# Side-chain preferences of an antibody Fv against a putative Se/S carrier protein-like domain

The target came from a putative Se/S carrier protein-like domain-containing protein of Bacillota, and the binder was an antibody Fv.

Target sequence: MRAKRPYIVLSFRTTVEAMAWEKHCEAERIPGRLIPLPRELSAGCGLAWRMPPEDWQLWQSRIDPAAYDAAAVVEQ

Starting design: VH: QVQLVQSGAEVKKPGSSVKVSCKASGGTSTNYYISWVRQAPGQGLEYLGWINPKKDRTKYNEKFKGRVTITADKSTSTAYMELSSLRSEDTAVYYCARKDYSPYDDDDLPEYWGQGTMVTVSS VL: DVVMTQSPLSLPVTLGQPASISCRSSQSLLPEYIFALIYWFQQRPGQSPRRLIYKGSNRDSGVPDRFSGSGSGTDFTLKISRVEAEDVGVYYCMQNYLNLRTFGQGTKLEIK

Predicted complex (target, then binder):
């Protein structure tokens, strides 16, 4: 059994945005992966991007906040 | 090298709305953020939200419960902040601020501030 | 909801002496990661705010090296090694948590 940890989760308005974000991250080596939208969150799209908090702190000022809908901390 | 000029002071009655403008000159970037911050007399800074005009995306401080609306007109390089259902505690200087987006690090770029707009709400 | 708490709120200092301003974040879920989200602003009398420190400890362009930022966990500090007359004003810490800025109450620095 693993203890839950906090993650930064980015949500999107559309699936097109989520897929574009994943492609961008692969090209730029931005850490994280797509996951199903956690139940705690509500968004226009059922996909979300999950990042470890240590990666978020290193990358946040390089991530365009306008590329996603919202950011939240989610225990995973 | 970016200059932000805000609209003039306003006196408003409780229950009305105010719309403050923030016009940018000198900037060349098309991907940027305009933020709005207010400061009541003798008080600290309070963040209202931001807009990215290129992406048509906004984020608001939930404290204002939908009373604030931030918009932009790209053709005139002007952002607007509208605050509705005004109360006396909304009396403040309202500032706009701008940061350009950088894929390298946004914080390495300067942050520009407008001169402030005094909004007085009194009966 | 994140709250940034500064102390002291008023800081009279003798010219040439050091000054220290504390800031505490109410956010506890990610304490080891918060420092990189901390910014310091200066507001001189009658002026708009100006960014001094970004990402916890990086000085903005044109900021004298007598200003430094430090911290760990949820506790952060702005230090001025030798206060000068031009340093009079109000200092704000700010946390950029998930792209929404939250300011502390401000610390008014005065020359006594």
């Amino acid at each position: 059994m693993r203890a839950k940890r906090p993650y930064i989760v980015l949500s999107f308005r559309t699936t097109v945005e989520a897929m574009a974000w994943e492609k961008h991250c692969e090209a730029e080596r931005i850490p994280g992966r797509l996951i199903p939208l956690p139940r705690e969150l509500s968004a226009g799209c059922g996909l979300a991007w999950r990042m470890p908090p240590e990666d978020w702190q290193l990358w946040q000022s390089r991530i365009d906040p306008a590329a996603y809908d919202a950011a939240a901390v989610v225990e995973q | 090298q970016v200059q932000l000029v805000q609209s003039g002071a306003e006196v408003k009655k409780p229950g009305s709305s105010v719309k403050v403008s923030c016009k940018a000159s000198g900037g060349t970037s098309t991907n940027y953020y305009i933020s709005w911050v207010r400061q009541a007399p003798g008080q600290g800074l309070e963040y209202l939200g931001w807009i990215n005009p290129k992406k048509d995306r906004t984020k608001y401080n939930e404290k204002f419960k939908g009373r604030v609306t931030i918009t932009a007109d790209k053709s005139t390089s002007t952002a607007y902040m509208e605050l509705s259902s005004l109360r006396s505690e909304d009396t403040a200087v309202y500032y706009c601020a701008r940061k350009d987006y950088s894929p390298y690090d946004d914080d390495d770029l300067p942050e520009y501030w407008g001169q402030g707009t005094m909004v007085t709400v009194s009966s | 909801d994140v709250v940034m708490t500064q102390s002291p709120l008023s800081l009279p200092v003798t010219l040439g002496q050091p000054a220290s301003i504390s800031c505490r974040s109410s956010q506890s879920l990610l304490p080891e990661y918060i420092f990189a989200l901390i910014y310091w602003f200066q507001q001189r009398p009658g002026q708009s705010p100006r960014r001094l420190i970004y990402k916890g400890s990086n000085r903005d362009s044109g900021v004298p090296d007598r200003f430094s930022g430090s911290g760990s966990g949820t506790d952060f500090t702005l230090k001025i090694s030798r206060v000068e007359a031009e340093d009079v004003g109000v200092y704000y810490c700010m946390q950029n948590y998930l792209n929404l800025r939250t300011f502390g109450q401000g610390t008014k620095l005065e020359i006594k």

Heavy- and light-chain residues are prefixed H: and L:, while target residues have no prefix. Numbering is sequential along each chain. All structures and binding outcomes were computed from models of the complex, and none was measured.

The site ran from a helical stretch between Pro53 and Arg62, through a loop at Ile63 and Asp64, to Pro65, Ala66 and Tyr68. The heavy chain lay around Asp64 and reached Glu17. The light chain covered much of the helix, together with the strand residues Pro6, Ile8 and Ala71 to Val73. Each candidate was made from, and compared with, the best design so far, called the template.

## CDR-L1 at the start of the helix

L:Tyr33→His was predicted to be harmless. Tyrosine had rested against Pro53, Glu54 and Gln57 and hydrogen-bonded to Glu54. Histidine gave up that bond and the Pro53 contact, suggesting that neither contributed much. The template was unchanged.

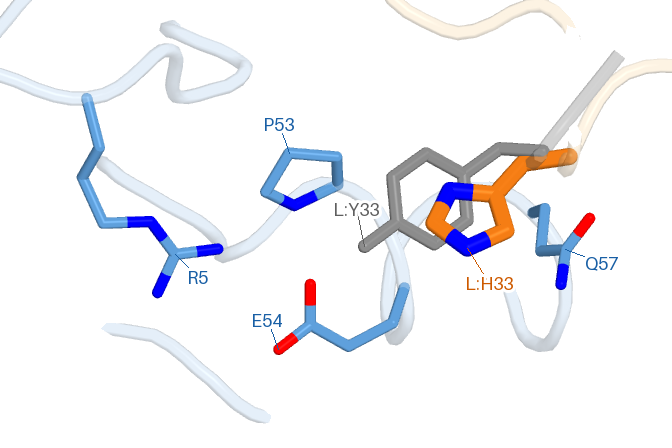
L:Tyr33→His is shown with the old side chain gray, the new one orange, and target Arg5, Pro53, Glu54 and Gln57 blue. These views use one predicted model apiece and draw its polar contacts as dashes; the discussion ignores those that don't recur across predictions.

L:Tyr33→Leu performed about as well as the template in silico and was not adopted. Like histidine, leucine touched only Glu54 and Gln57, so an aromatic ring appeared dispensable.

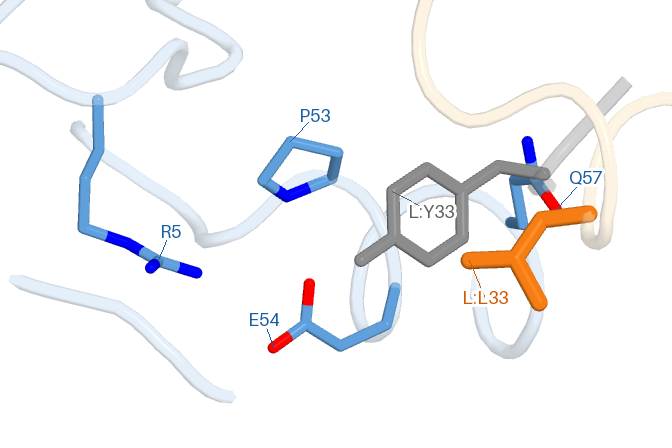
L:Tyr33→Leu is shown with target Arg5, Pro53, Glu54 and Gln57.

## CDR-H3 and CDR-L3 from loop to strand

H:Tyr101→Phe was favored by the calculation and entered the template. Tyrosine had lain against Asp64 alone, whereas phenylalanine also met Arg62 and Ile63. Removing the hydroxyl may have let the ring settle along the loop without burying a polar group. The gain came despite lost hydrogen bonds from H:Tyr104 to Arg62 and from H:Asp105 and H:Asp106 to Ser61.

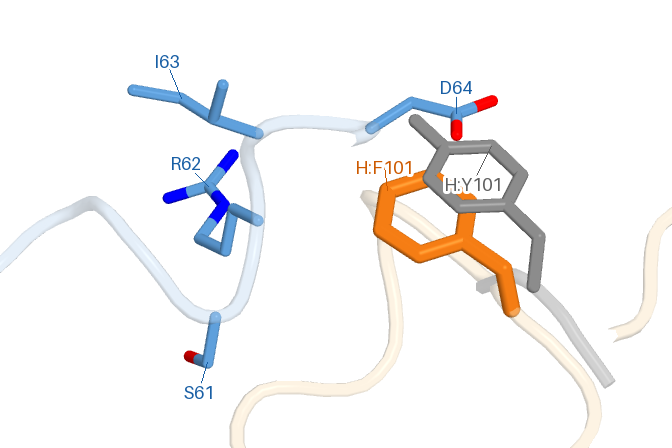
H:Tyr101→Phe is shown with target Ser61, Arg62, Ile63 and Asp64.

L:Asn99→Met underperformed in silico and was set aside. Methionine preserved the contact with Pro65 but lost asparagine's hydrogen bond to Tyr68, while L:Tyr97 gained packing against Val73. A longer, nonpolar side chain may have fitted this position less well.

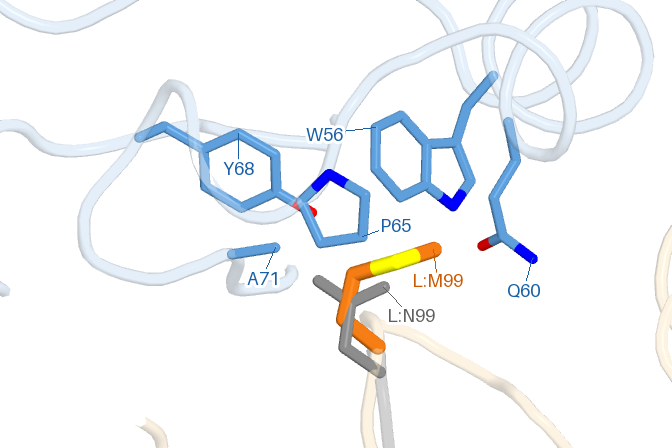
L:Asn99→Met is shown with target Trp56, Gln60, Pro65, Tyr68 and Ala71.

L:Asn99→Tyr was predicted to be harmful, so asparagine stayed. The ring touched Trp56, Pro65 and Tyr68 without reproducing the hydrogen bond, and H:Lys59 gained a bond to the Asp69 backbone. With the methionine result, this suggested limited room for bulk.

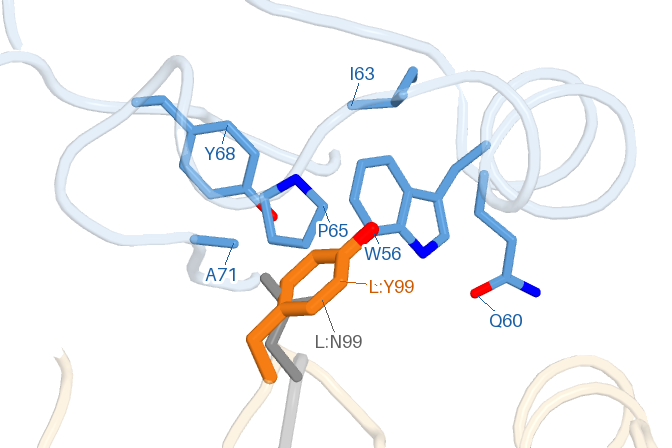
L:Asn99→Tyr is shown with target Trp56, Gln60, Ile63, Pro65, Tyr68 and Ala71.

L:Leu98→Val was disfavored by the calculation and dropped. In the template, leucine spanned Ala71 and Ala72, but the shorter valine reached only Ala71. Poorer coverage of this nonpolar strand probably outweighed new contacts of H:Phe101 with Pro65 and L:Asn99 with Tyr68.

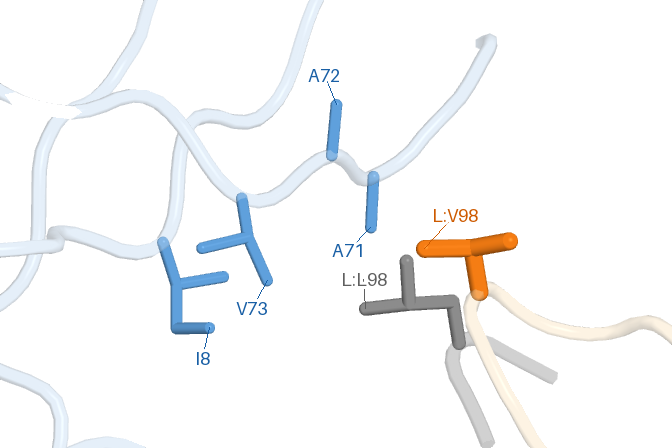
L:Leu98→Val is shown with target Ile8, Ala71, Ala72 and Val73.

## Around Ala66 and the light-chain flank

H:Asn52→Trp was predicted to be very harmful and was discarded. Asparagine had sat against Ala66, and with tryptophan the complex could not be modelled reliably. The large indole may have crowded a close approach between the proteins.

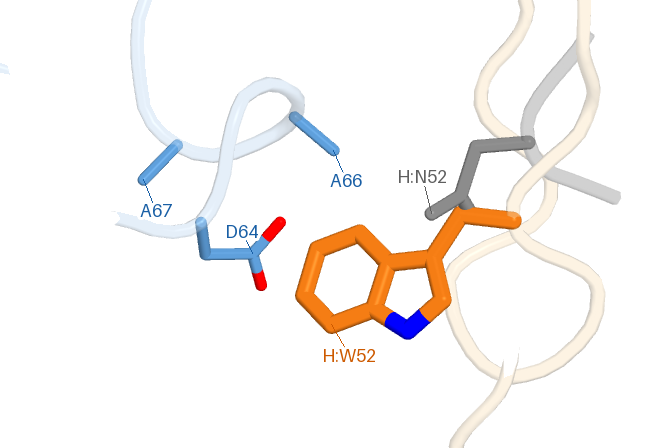
H:Asn52→Trp is shown with target Asp64, Ala66 and Ala67.

L:Tyr97→Arg underperformed in silico, leaving the template as it was. Both side chains merely grazed Val73, and the L:Asn96 backbone gained a hydrogen bond to Gln60. The contacts did not explain the decline, although a charge may have been unwelcome beside nonpolar surface.

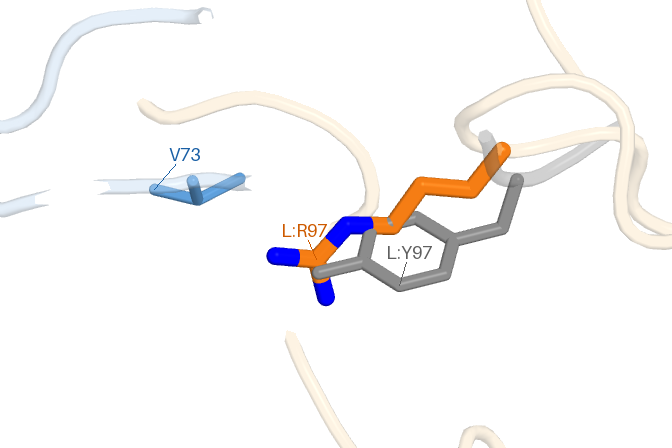
L:Tyr97→Arg is shown with target Val73.

L:Tyr33→Arg was neutral in the calculation and was not retained. Arginine kept the Gln57 contact and lost Pro53. Nearby, L:Leu30 exchanged Pro6 for Glu54, and L:Leu98 picked up Ile8 and Trp56. Tolerance of histidine, leucine and arginine pointed to a permissive position.

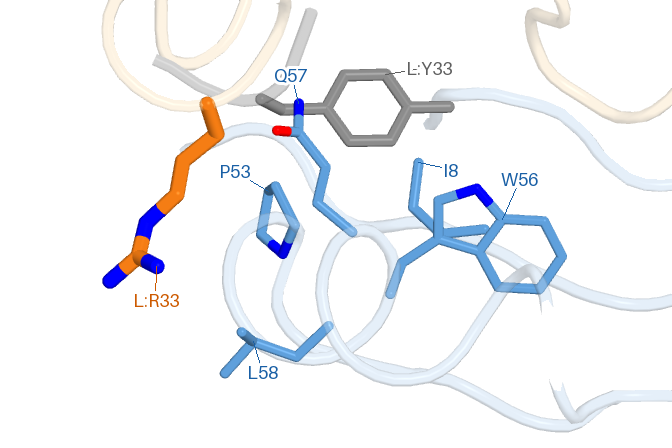
L:Tyr33→Arg is shown with target Ile8, Pro53, Trp56, Gln57 and Leu58.

The candidate combining H:Asn31→His, H:Trp50→Asp and L:Lys55→Thr was strongly disfavored by the calculation and discarded. The original residues had supplied, respectively, a hydrogen bond to Asp64, packing against Pro65 and a hydrogen bond to Ser61. No dependable binding arrangement emerged without them. Exchanging an aromatic face for a carboxylate beside proline was a plausible cost, but no single replacement could be blamed.

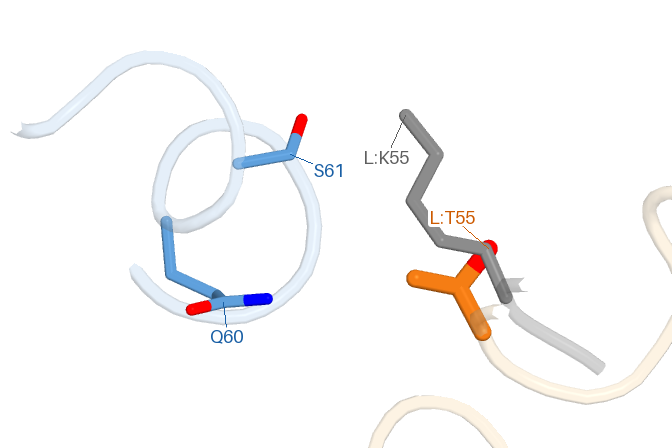
L:Lys55→Thr is shown with target Gln60 and Ser61, with the candidate laid onto the template's pose.

H:Lys55→Ile made little difference to predicted binding and was not carried forward. Either side chain lay against Ala66, suggesting that the charge was unnecessary. Asp64 traded its hydrogen bonds with H:Asn31 and H:Tyr33 for one with H:Asn52, and H:Tyr33 also released the Ala66 backbone. New packing of H:Trp50 against Ala66 and H:Pro103 against Glu28 may have balanced these losses.

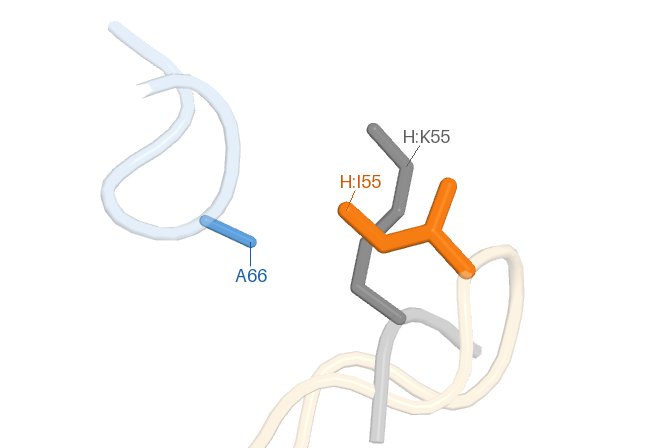
H:Lys55→Ile is shown with target Ala66.

H:Arg57→Tyr underperformed severely in silico, and arginine was kept. Despite lying near the like-charged Arg13, it had formed a salt bridge with Glu17, packed against Ala66 and Tyr68, and hydrogen-bonded to their backbones. The tyrosine candidate could not be placed with confidence, plausibly because a neutral ring could not replace the charge and multiple donors of a guanidinium group.

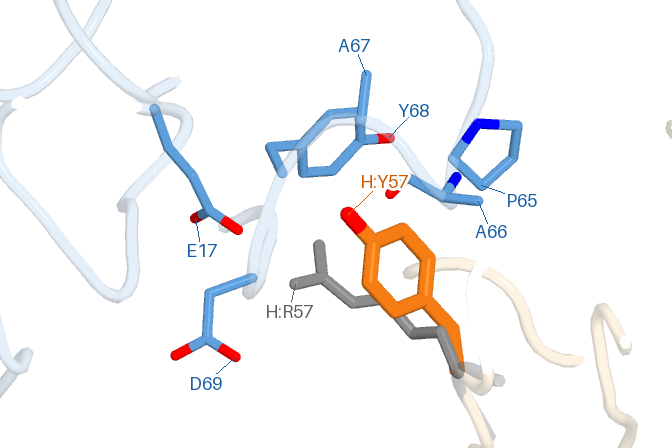
H:Arg57→Tyr is shown with target Glu17 and Pro65 to Asp69, with the candidate laid onto the template's pose.

## The Trp56–Gln60 face and the heavy-chain loops

L:Leu37→Phe was predicted to be helpful and joined the template. Leucine had only brushed Gln60, whereas phenylalanine lay across Trp56, Gln57 and Gln60, apparently filling unused space along the helix. Backbone hydrogen bonds also formed from L:Asn96 to Gln60 and from L:Tyr97 to Trp56, and L:Tyr97 reached Ile8.

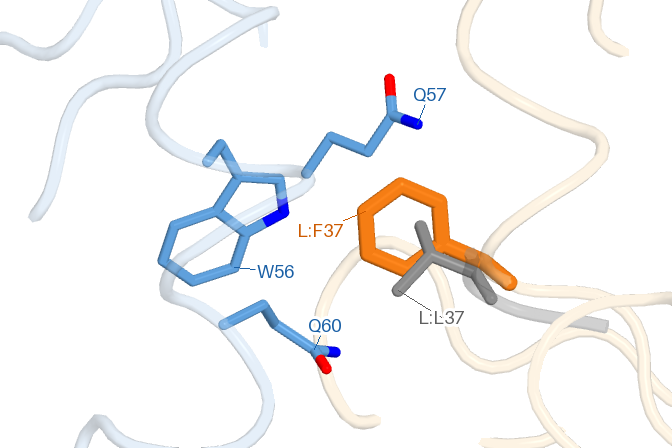
L:Leu37→Phe is shown with target Trp56, Gln57 and Gln60.

L:Tyr97→Pro was predicted to be harmless but was not adopted. Tyrosine had by now packed against Ile8, Trp56 and Val73, besides bonding to Trp56 through its backbone. Proline made no persistent target contact, and L:Tyr33 lost touch with Gln57. The contacts did not reveal why these losses cost so little.

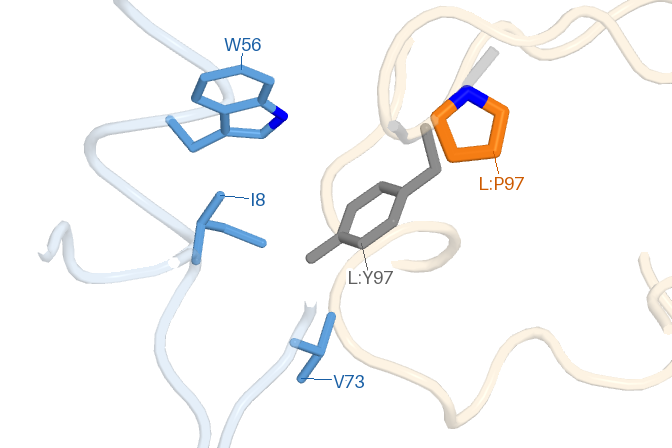
L:Tyr97→Pro is shown with target Ile8, Trp56 and Val73.

The candidate combining H:Lys55→Asp, L:Tyr97→Leu and L:Asn99→Gly outperformed the template in silico and replaced it. In the outgoing template, H:Lys55 had touched Ala66 and formed a salt bridge with Asp64; aspartate lost both and set a like charge beside Asp64. L:Leu97 gave up tyrosine's packing but made backbone hydrogen bonds to Gln60 as well as Trp56. L:Gly99 only skimmed Gln60, losing asparagine's bonds to Gln60 and Tyr68 and its Pro65 contact.

The rearrangement around Asp64, Ala66 and Glu28 seen with H:Lys55→Ile also recurred, although it had brought no net gain there. Smaller side chains may have let the CDR-L3 backbone sit better against the helix, but none of the three replacements could be credited individually.

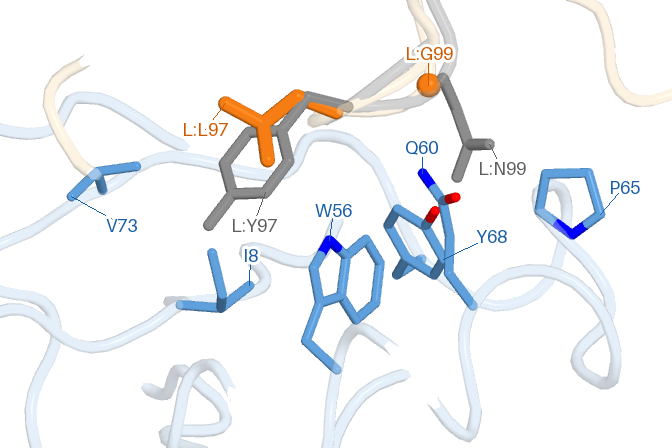
L:Tyr97→Leu and L:Asn99→Gly are shown with target Ile8, Trp56, Gln60, Pro65, Tyr68 and Val73.

The candidate combining H:Arg57→His, H:Ser102→Trp and L:Lys55→Thr was predicted to be very harmful and was discarded. The Fv took a different pose. H:His57 met Arg62, abandoning arginine's salt bridge with Glu17 and its packing against Arg13 and Ala66. H:Trp102 lay against Glu26, Arg29, Ile30 and Pro31, whereas serine had grazed Arg62. L:Thr55 lost the Ser61 hydrogen bond and scarcely reached Arg5. Removal of the arginine was a likely contributor, given H:Arg57→Tyr, but the effects could not be separated.

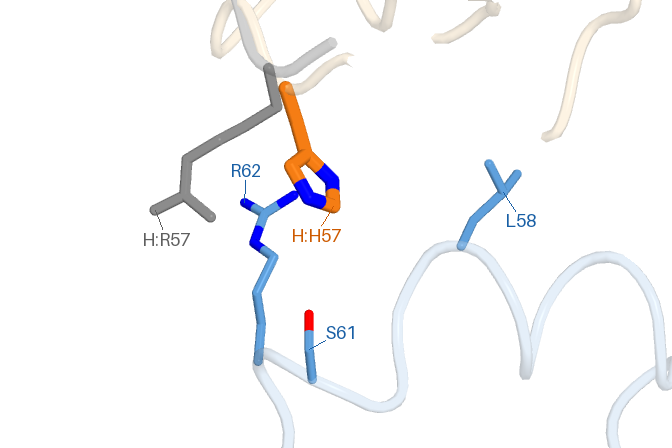
H:Arg57→His is shown with target Leu58, Ser61 and Arg62, with the template laid onto the new pose.

## The interface as a whole

The best design carried H:Lys55→Asp, H:Tyr101→Phe, L:Leu37→Phe, L:Tyr97→Leu and L:Asn99→Gly. It far outperformed the starting design in silico, and its interface was predicted with confidence.

Final design: VH: QVQLVQSGAEVKKPGSSVKVSCKASGGTSTNYYISWVRQAPGQGLEYLGWINPKDDRTKYNEKFKGRVTITADKSTSTAYMELSSLRSEDTAVYYCARKDFSPYDDDDLPEYWGQGTMVTVSS VL: DVVMTQSPLSLPVTLGQPASISCRSSQSLLPEYIFAFIYWFQQRPGQSPRRLIYKGSNRDSGVPDRFSGSGSGTDFTLKISRVEAEDVGVYYCMQNLLGLRTFGQGTKLEIK

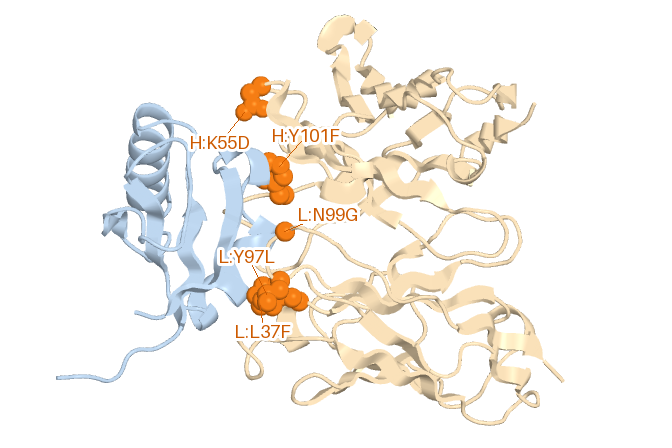
The whole final complex is shown with the target pale blue, the binder pale orange, and side chains that differ from the start as orange spheres.

The predictions favored phenylalanine at two positions: H:101, along Arg62 to Asp64, and L:37, across Trp56, Gln57 and Gln60. They also favored keeping H:Arg57 opposite Glu17, the compact H:Asn52 beside Asp64 and Ala66, and the nonpolar reach of L:Leu98 over Ala71 to Val73. H:Trp50 against Pro65 and L:Lys55 beside Ser61 seemed worth preserving, although they were changed only in combinations. The same caution applied to the support for L:Leu97, L:Gly99 and H:Asp55.

L:33 accepted varied chemistry, and H:55 did not need a positive charge. The changes to avoid, according to the predictions, were added bulk at H:52 or L:99, a shorter side chain at L:98, arginine at L:97, and loss of the arginine at H:57.